The target was the RlpA-like protein double-psi beta-barrel domain-containing protein from Malassezia, possibly a single domain of it.

Target sequence: MRATFFTTVLVTLASAVLAAPTNSASMEKRGNGGRVTYYSGYMMANPACGGVAPNDDDMVAAVRSDSQFKCGDDVTLWNGDKSVTVKIVDHCESCTFGEWFDISKSAFSKLGALELGIINDIAYWNWSKH

Starting antibody Fv, with VH and VL each numbered sequentially: VH: QVQLQESGPGLVKPSETLSLTCTVSGGPILGIHTAWTWIRQSPGKGLEWIGHIENDGSTYYNPSLKSRLTISIDTSKTQFSLKLSSVTAADTAIYYCVRATFGWGFDIWGQGTMVTVSS VL: DIQMTQSPSSLSASVGDRVTITCQASQDISNLLNWYQQKPGKAPKLLIYDASILHTGVPSRFSGSGSGTDFTFTISSLQPEDIATYFCQHGRIFNAAFGGGTKVEIK

Predicted structure:
Amino acid sequence: MRATFFTTVLVTLASAVLAAPTNSASMEKRGNGGRVTYYSGYMMANPACGGVAPNDDDMVAAVRSDSQFKCGDDVTLWNGDKSVTVKIVDHCESCTFGEWFDISKSAFSKLGALELGIINDIAYWNWSKH
Amino acid sequence: QVQLQESGPGLVKPSETLSLTCTVSGGPILGIHTAWTWIRQSPGKGLEWIGHIENDGSTYYNPSLKSRLTISIDTSKTQFSLKLSSVTAADTAIYYCVRATFGWGFDIWGQGTMVTVSS
Amino acid sequence: DIQMTQSPSSLSASVGDRVTITCQASQDISNLLNWYQQKPGKAPKLLIYDASILHTGVPSRFSGSGSGTDFTFTISSLQPEDIATYFCQHGRIFNAAFGGGTKVEIK
Repeated sequence: MRATFFTTVLVTLASAVLAAPTNSASMEKRGNGGRVTYYSGYMMANPACGGVAPNDDDMVAAVRSDSQFKCGDDVTLWNGDKSVTVKIVDHCESCTFGEWFDISKSAFSKLGALELGIINDIAYWNWSKH
Repeated sequence: QVQLQESGPGLVKPSETLSLTCTVSGGPILGIHTAWTWIRQSPGKGLEWIGHIENDGSTYYNPSLKSRLTISIDTSKTQFSLKLSSVTAADTAIYYCVRATFGWGFDIWGQGTMVTVSS
Repeated sequence: DIQMTQSPSSLSASVGDRVTITCQASQDISNLLNWYQQKPGKAPKLLIYDASILHTGVPSRFSGSGSGTDFTFTISSLQPEDIATYFCQHGRIFNAAFGGGTKVEIK
């Protein structure tokens, strides 16, 4: 009973998913069931969001071009107890469904071993201040 | 649209090095989040992942083959290659070069090339 | 390492029959399971990824289901062009593990 009540907080019947209103100065985008893969090397050379090309050590992500997450957003990703915050800097053409984050190798390594290649069931959260 | 084609000798003598090249056409070798992969198929072992090279030059090898295996990429020629040293009859197989797209799996395959290890 | 056990190793069915193939993983792989079709003399072709999602251009008579360790591939109405060997694969591109294959023939 109680352990599952706290898992992911749950998107579920946990109070967090039933979501008390946040401060009117902020917007949250969050969910579960996300997917994470990684990208590296020359794939980072021409970020769709513009600006200086990141490298493998930067905490960055590419998302589907029609994603709810936009250029410059910071998104925190969880694989269980492990987390990383990434900045959206690029688009991922192979990320064709769901909430899919193609993140730098360094960011991926915060969530699991690179040899996993894919991590499913990622919780994600974007905290925007304005 | 993207096509892969294996090339190399079909016959290799025991203890020598098997060397294959995959030519990528119909699209850039650096265009999609990919792992450029070698897979082989034999009656005894079925389909067997050999290893791959990623766009940043990182290589990952099947542990059972790792000590004999080199995979490399030549972006200027849109090619990647396989070298497997000290071959035996157990290395006789059809060898495929394969595009692995992260999140989808092995989505584009070459036709395959038969390699026989025999004296 | 993860092993994929596929059954049956072969089957014969009539045109129009429903065909079912199973695949079992040696440990929980969530929904990371792909299915491939290999026609005689040809390379494998990706049909289904993530257990149930049809790859582009794959006819709707093909389907997949399952999660965890037990997965099923179905051809709802077998056609003559479906003569092939079908493989499951742990949908990871590192040290990928394939099933032994199921050869499908027409009676």

All structures and binding effects described here came from computational prediction rather than measurement.

The first mutant combined VH N55S and VH S58V in CDR-H2 and was predicted to bind worse than the starting sequence. Neither could be placed reliably on the target, so no contacts explained the difference, and the starting sequence remained the parent.

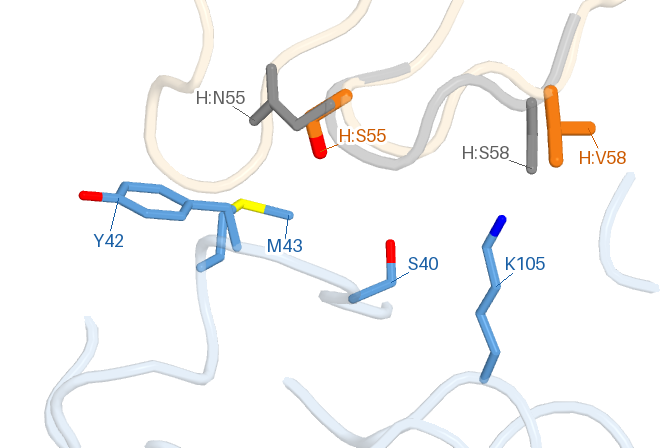
VH N55S and S58V with target S40, Y42, M43 and K105, showing old side chains in gray, new ones in orange and target residues in blue. These views use one predicted model apiece and draw its polar contacts as dashes; the text counts only contacts that most of the models share.

Pairing VH D56Y in CDR-H2 with VH G103Q in CDR-H3 also gave worse predicted binding. Both mutations added bulk, but the binding mode remained uncertain and their effects could not be separated.

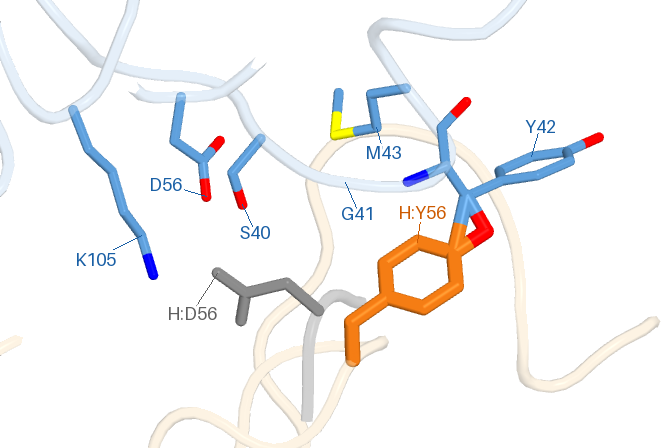
VH D56Y with target S40, Y42, D56 and K105.

A mutant carrying VH D56W and, in CDR-L1, VL S30H was predicted to bind worse. Two small polar side chains had become aromatic, again without yielding a complex reliable enough to interpret.

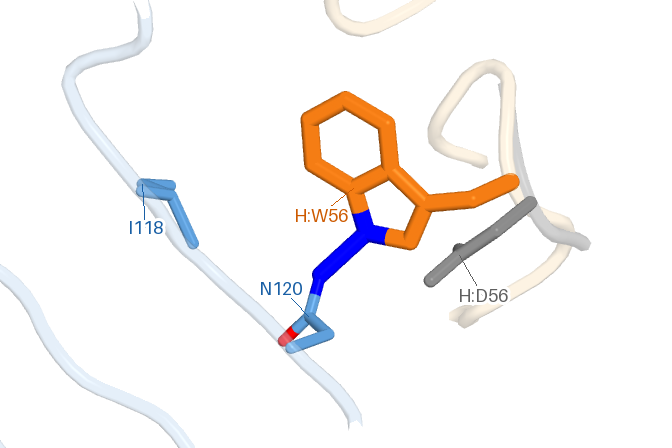
VH D56W with target I118 and N120, the old binder overlaid on the new pose.

VH D56G alone likewise weakened predicted binding. Removing the side chain did not resolve the pose, although the result hinted that the aspartate was worth retaining.

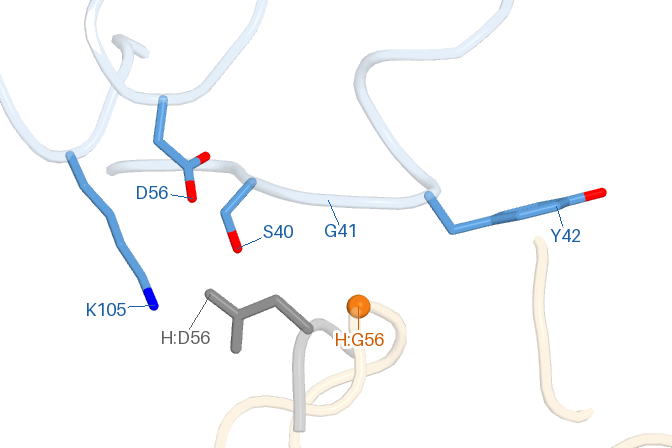
VH D56G with target S40, G41, D56 and K105.

With VL Y49I, at a framework position just before CDR-L2, the antibody was predicted to bind far better. A credible complex emerged in which the isoleucine packed against F97, in a target loop. A compact hydrophobic side chain plausibly suited this phenyl ring better than tyrosine did, although the earlier contacts were too uncertain for comparison. This mutant became the parent sequence.

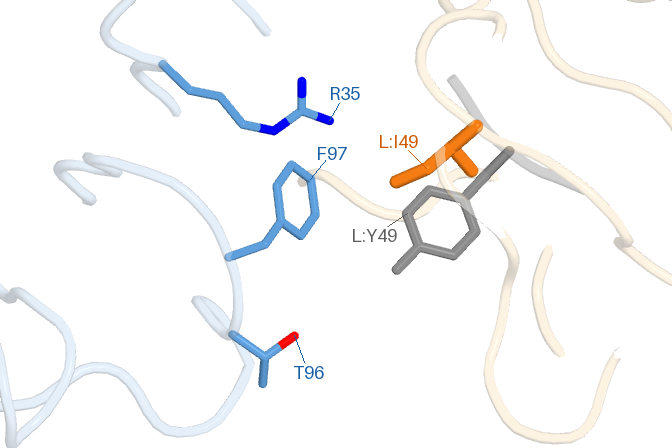
VL Y49I with target R35, T96 and F97.

The CDR-H1 mutation VH H33L made predicted binding far worse. The histidine had hydrogen-bonded to the backbone of target Y38 and rested against target Y38, Y39 and M43, whereas the mutant had no dependable pose. Leucine can pack but its side chain cannot hydrogen-bond, which suggested that this site needed polarity as well as shape.

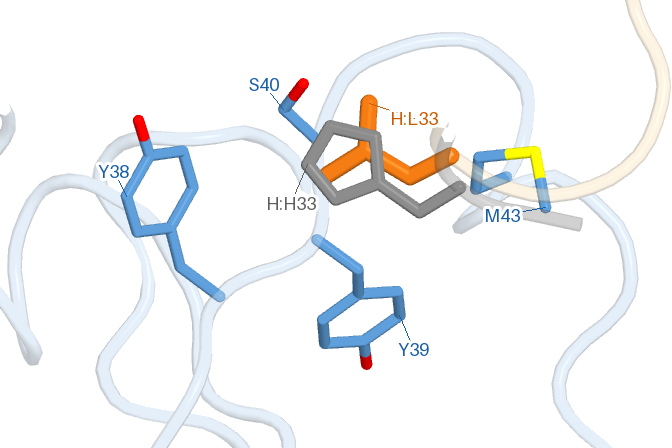
VH H33L with target Y38, Y39, S40 and M43.

Next came VH W104P in CDR-H3, which was predicted to bind worse than the parent sequence. The tryptophan had formed a hydrogen bond to the backbone of target S94 and packed against target F97 and W100. Proline made no persistent contact. Nearby VH F102 gained packing against target T37 and G117, but this apparently did not make up for leaving the aromatic patch.

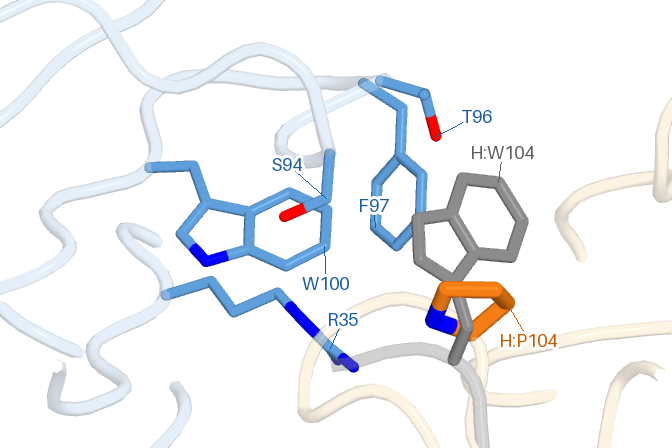
VH W104P with target S94, F97 and W100.

When VH G103P was combined with VL F94D in CDR-L3, the modelled antibody bound far worse. The glycine backbone had hydrogen-bonded to target R35, and the phenylalanine had lain against target E115 and G117. No reliable complex remained. Proline may have distorted the loop, or aspartate may have been repelled by target E115, but neither effect was isolated.

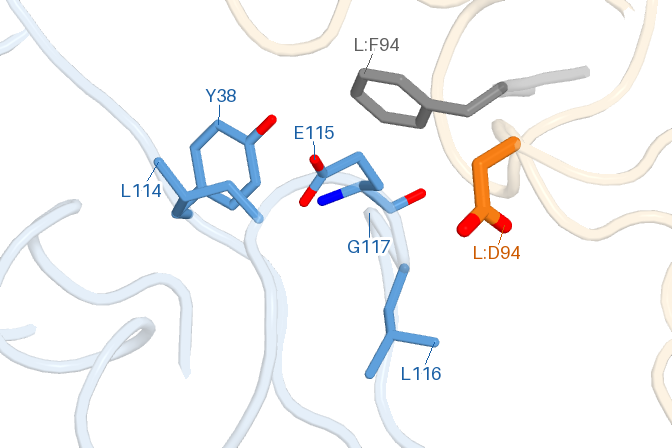
VL F94D with target Y38, E115, L116 and G117.

VL L32R, in CDR-L1, was predicted to bind far worse. Arginine packed against target I118 just as leucine had, but the VL S30 hydrogen bond to target D121 disappeared, as did VH Y60 packing on target E115. Meanwhile VH N55 gained a hydrogen bond to target Y42 and packing with target Y42 and M43. A long, charged side chain beside a hydrophobic residue may therefore have shifted the whole interface unfavorably.

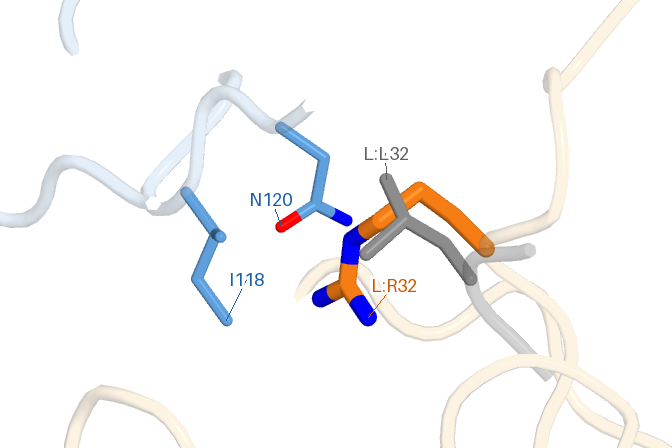
VL L32R with target I118 and N120.

For VH N55D, the prediction was better binding. The asparagine had only grazed target M43, whereas aspartate packed against the helical target residue Y42 and hydrogen-bonded to its backbone. A carboxylate is a strong acceptor for backbone NH groups, which may explain the benefit of this nearly size-neutral exchange. VH H33 also gained a hydrogen bond to target D102 while losing its packing on target Y38. The mutation joined VL Y49I in the parent sequence.

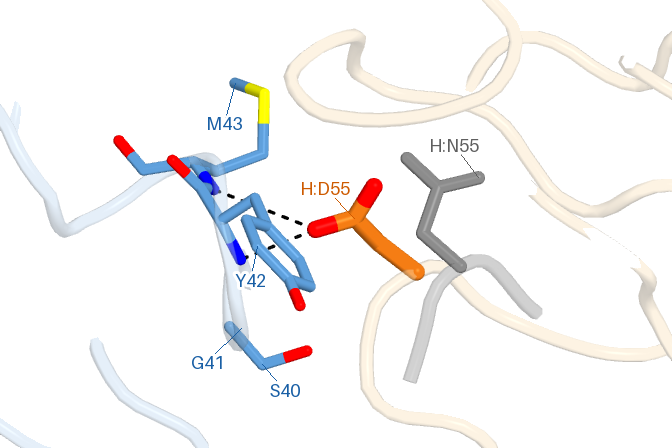
VH N55D with target S40, G41, Y42 and M43.

Introducing VH Y60L in CDR-H2 together with VL F94Y gave far worse predicted binding. Both original rings had packed against target E115, and VL F94 had also contacted target Y38 and G117. The mutant could not be positioned with confidence. Either the lost ring in VH or the added hydroxyl in VL could have disturbed this shared patch.

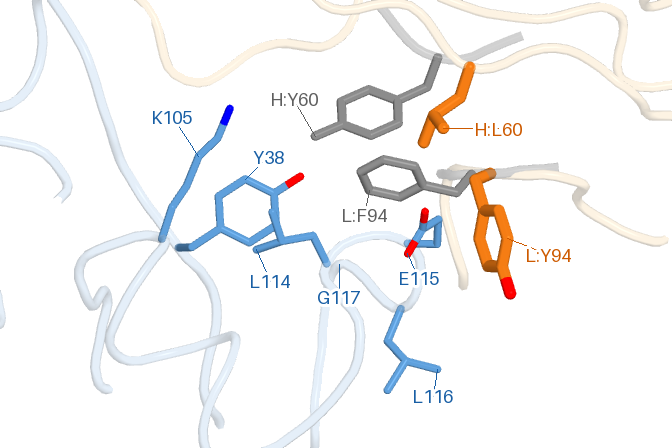
VL F94Y and VH Y60L with target Y38, E115, L116 and G117.

The mutant VH G31A, in CDR-H1, was predicted to bind far worse. The glycine had merely brushed target Y42 and M43, yet adding one methyl group left no trustworthy pose. Such faint contacts did not explain the result. The loop may have required a backbone conformation accessible to glycine, or lacked room for a side chain.

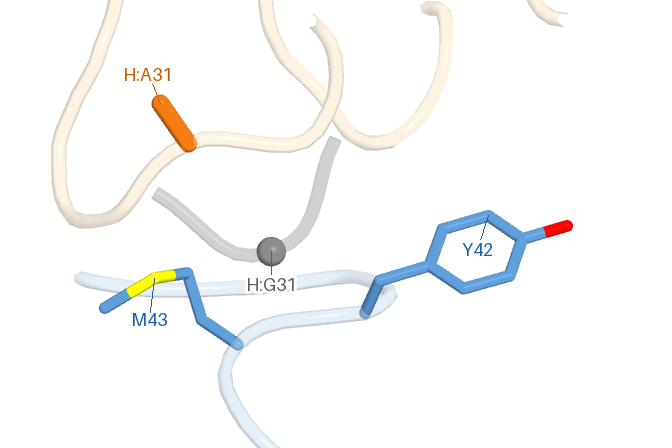
VH G31A with target Y42 and M43, the mutant overlaid on the earlier pose.

VH G57L in CDR-H2 and VH W104L were introduced together, and this mutant was predicted to bind better. Neither residue at VH position 57 made lasting contact with the target. At VH position 104, leucine gave up the tryptophan's contacts with target S94 and F97 but, unlike proline, kept the packing on target W100. VL D50 now packed against target F97. Hydrophobic contact with target W100 thus seemed to matter more than the indole hydrogen bond, although the gain could not be assigned to either mutation alone. Both entered the parent sequence.

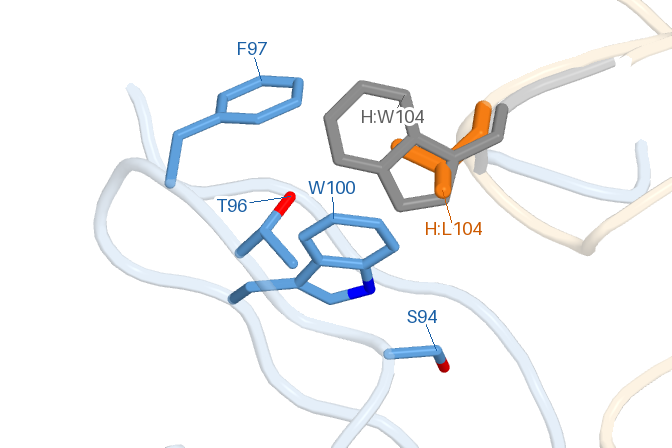
VH W104L with target S94, T96, F97 and W100.

On its own, VH G103N led to far worse predicted binding. The glycine's backbone hydrogen bond to target R35 was replaced by a bond to the backbone of target S94 and packing on target W100, and VH F102 gained contacts with target G117 and I118. However, VH L104 lost its packing on target W100, VL L32 on target N120 and VL D50 on target F97. The new side chain appeared to rearrange CDR-H3 at its neighbors' expense. A need for glycine would also fit the earlier glutamine and proline mutants, though each carried a second mutation.

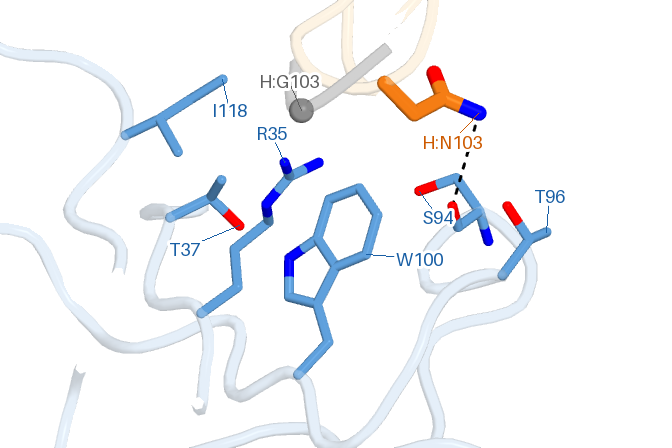
VH G103N with target R35, S94, W100 and I118.

After the mutation VH S58W, the antibody was predicted to bind far worse. Serine had hydrogen-bonded to K105 in a target helix, whereas tryptophan made only marginal contact with it, and VL D50 lost its packing on target F97. A small hydroxyl probably suited the charged tip of the lysine better than a bulky ring did.

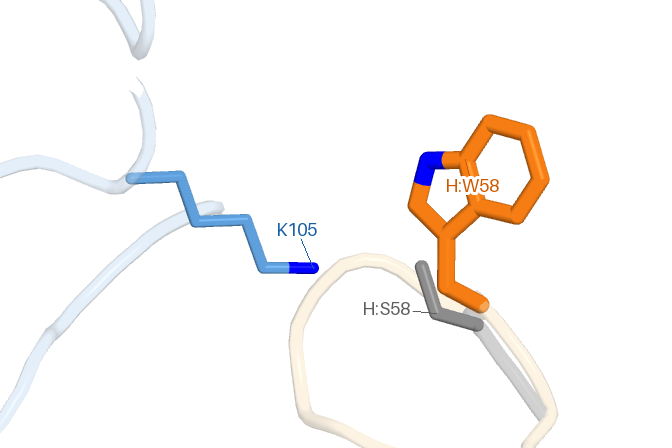
VH S58W with target K105.

VH D56W, now tested alone, was predicted to bind far worse than the parent sequence. The aspartate had packed against and hydrogen-bonded to target S40 and formed a salt bridge with target K105, despite lying near the like-charged target D56. Tryptophan kept no stable contact. VH E54 also lost its salt bridge to target K105 and its packing on target Y38, while VH H33 lost a hydrogen bond to target S94. The aspartate therefore seemed to support a wider polar network, consistent with the poorer predictions for every replacement tried there.

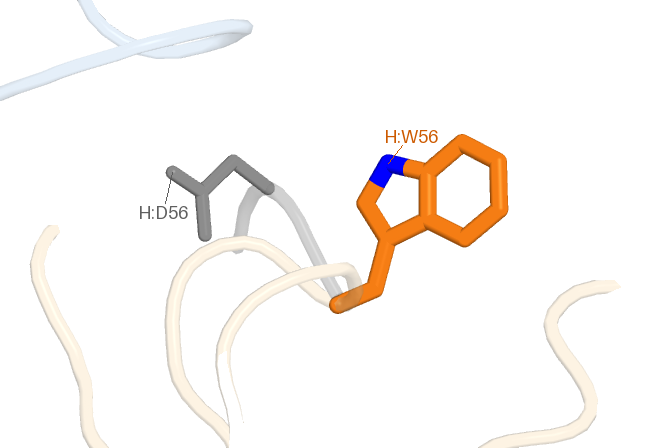
VH D56W with the old binder overlaid on the new pose and no target residue near enough to draw.

The best design overall carried VH N55D, G57L and W104L together with VL Y49I. It was predicted to bind far better than the starting sequence, with moderate confidence in the modelled interface.

Final sequence: VH: QVQLQESGPGLVKPSETLSLTCTVSGGPILGIHTAWTWIRQSPGKGLEWIGHIEDDLSTYYNPSLKSRLTISIDTSKTQFSLKLSSVTAADTAIYYCVRATFGLGFDIWGQGTMVTVSS VL: DIQMTQSPSSLSASVGDRVTITCQASQDISNLLNWYQQKPGKAPKLLIIDASILHTGVPSRFSGSGSGTDFTFTISSLQPEDIATYFCQHGRIFNAAFGGGTKVEIK

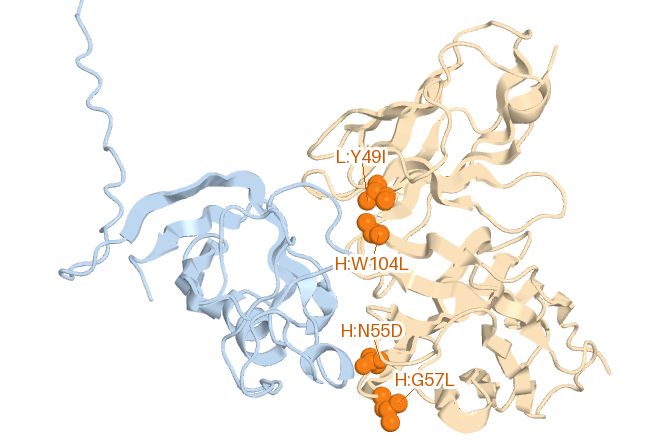
The final complex, with the target in pale blue, the binder in pale orange and side chains differing from the start as orange spheres.

For this target, the predictions favored an acidic, polar CDR-H2, with VH E54, D56 and S58 engaging target K105 and VH D55 bonding to the backbone of target Y42. Beside it, they favored histidine at VH position 33, able to hydrogen-bond to target Y38, S94 and D102. Aliphatic side chains suited the hydrophobic patches, with VL I49 on target F97, VH L104 on target W100 and VL L32 on target I118. The rings of VH Y60 and VL F94 near target E115 appeared worth keeping, though they were changed only in double mutants. VH F102 on target T37 and Y38, the VL D50 salt bridge to target R35, and the VL R92 hydrogen bonds to the backbone of target L116 and I118 also formed part of the interface but were never mutated. The predictions disfavored replacing glycine at VH positions 31 and 103, bulky aromatics at VH positions 56 and 58, proline at VH position 104 and arginine at VL position 32.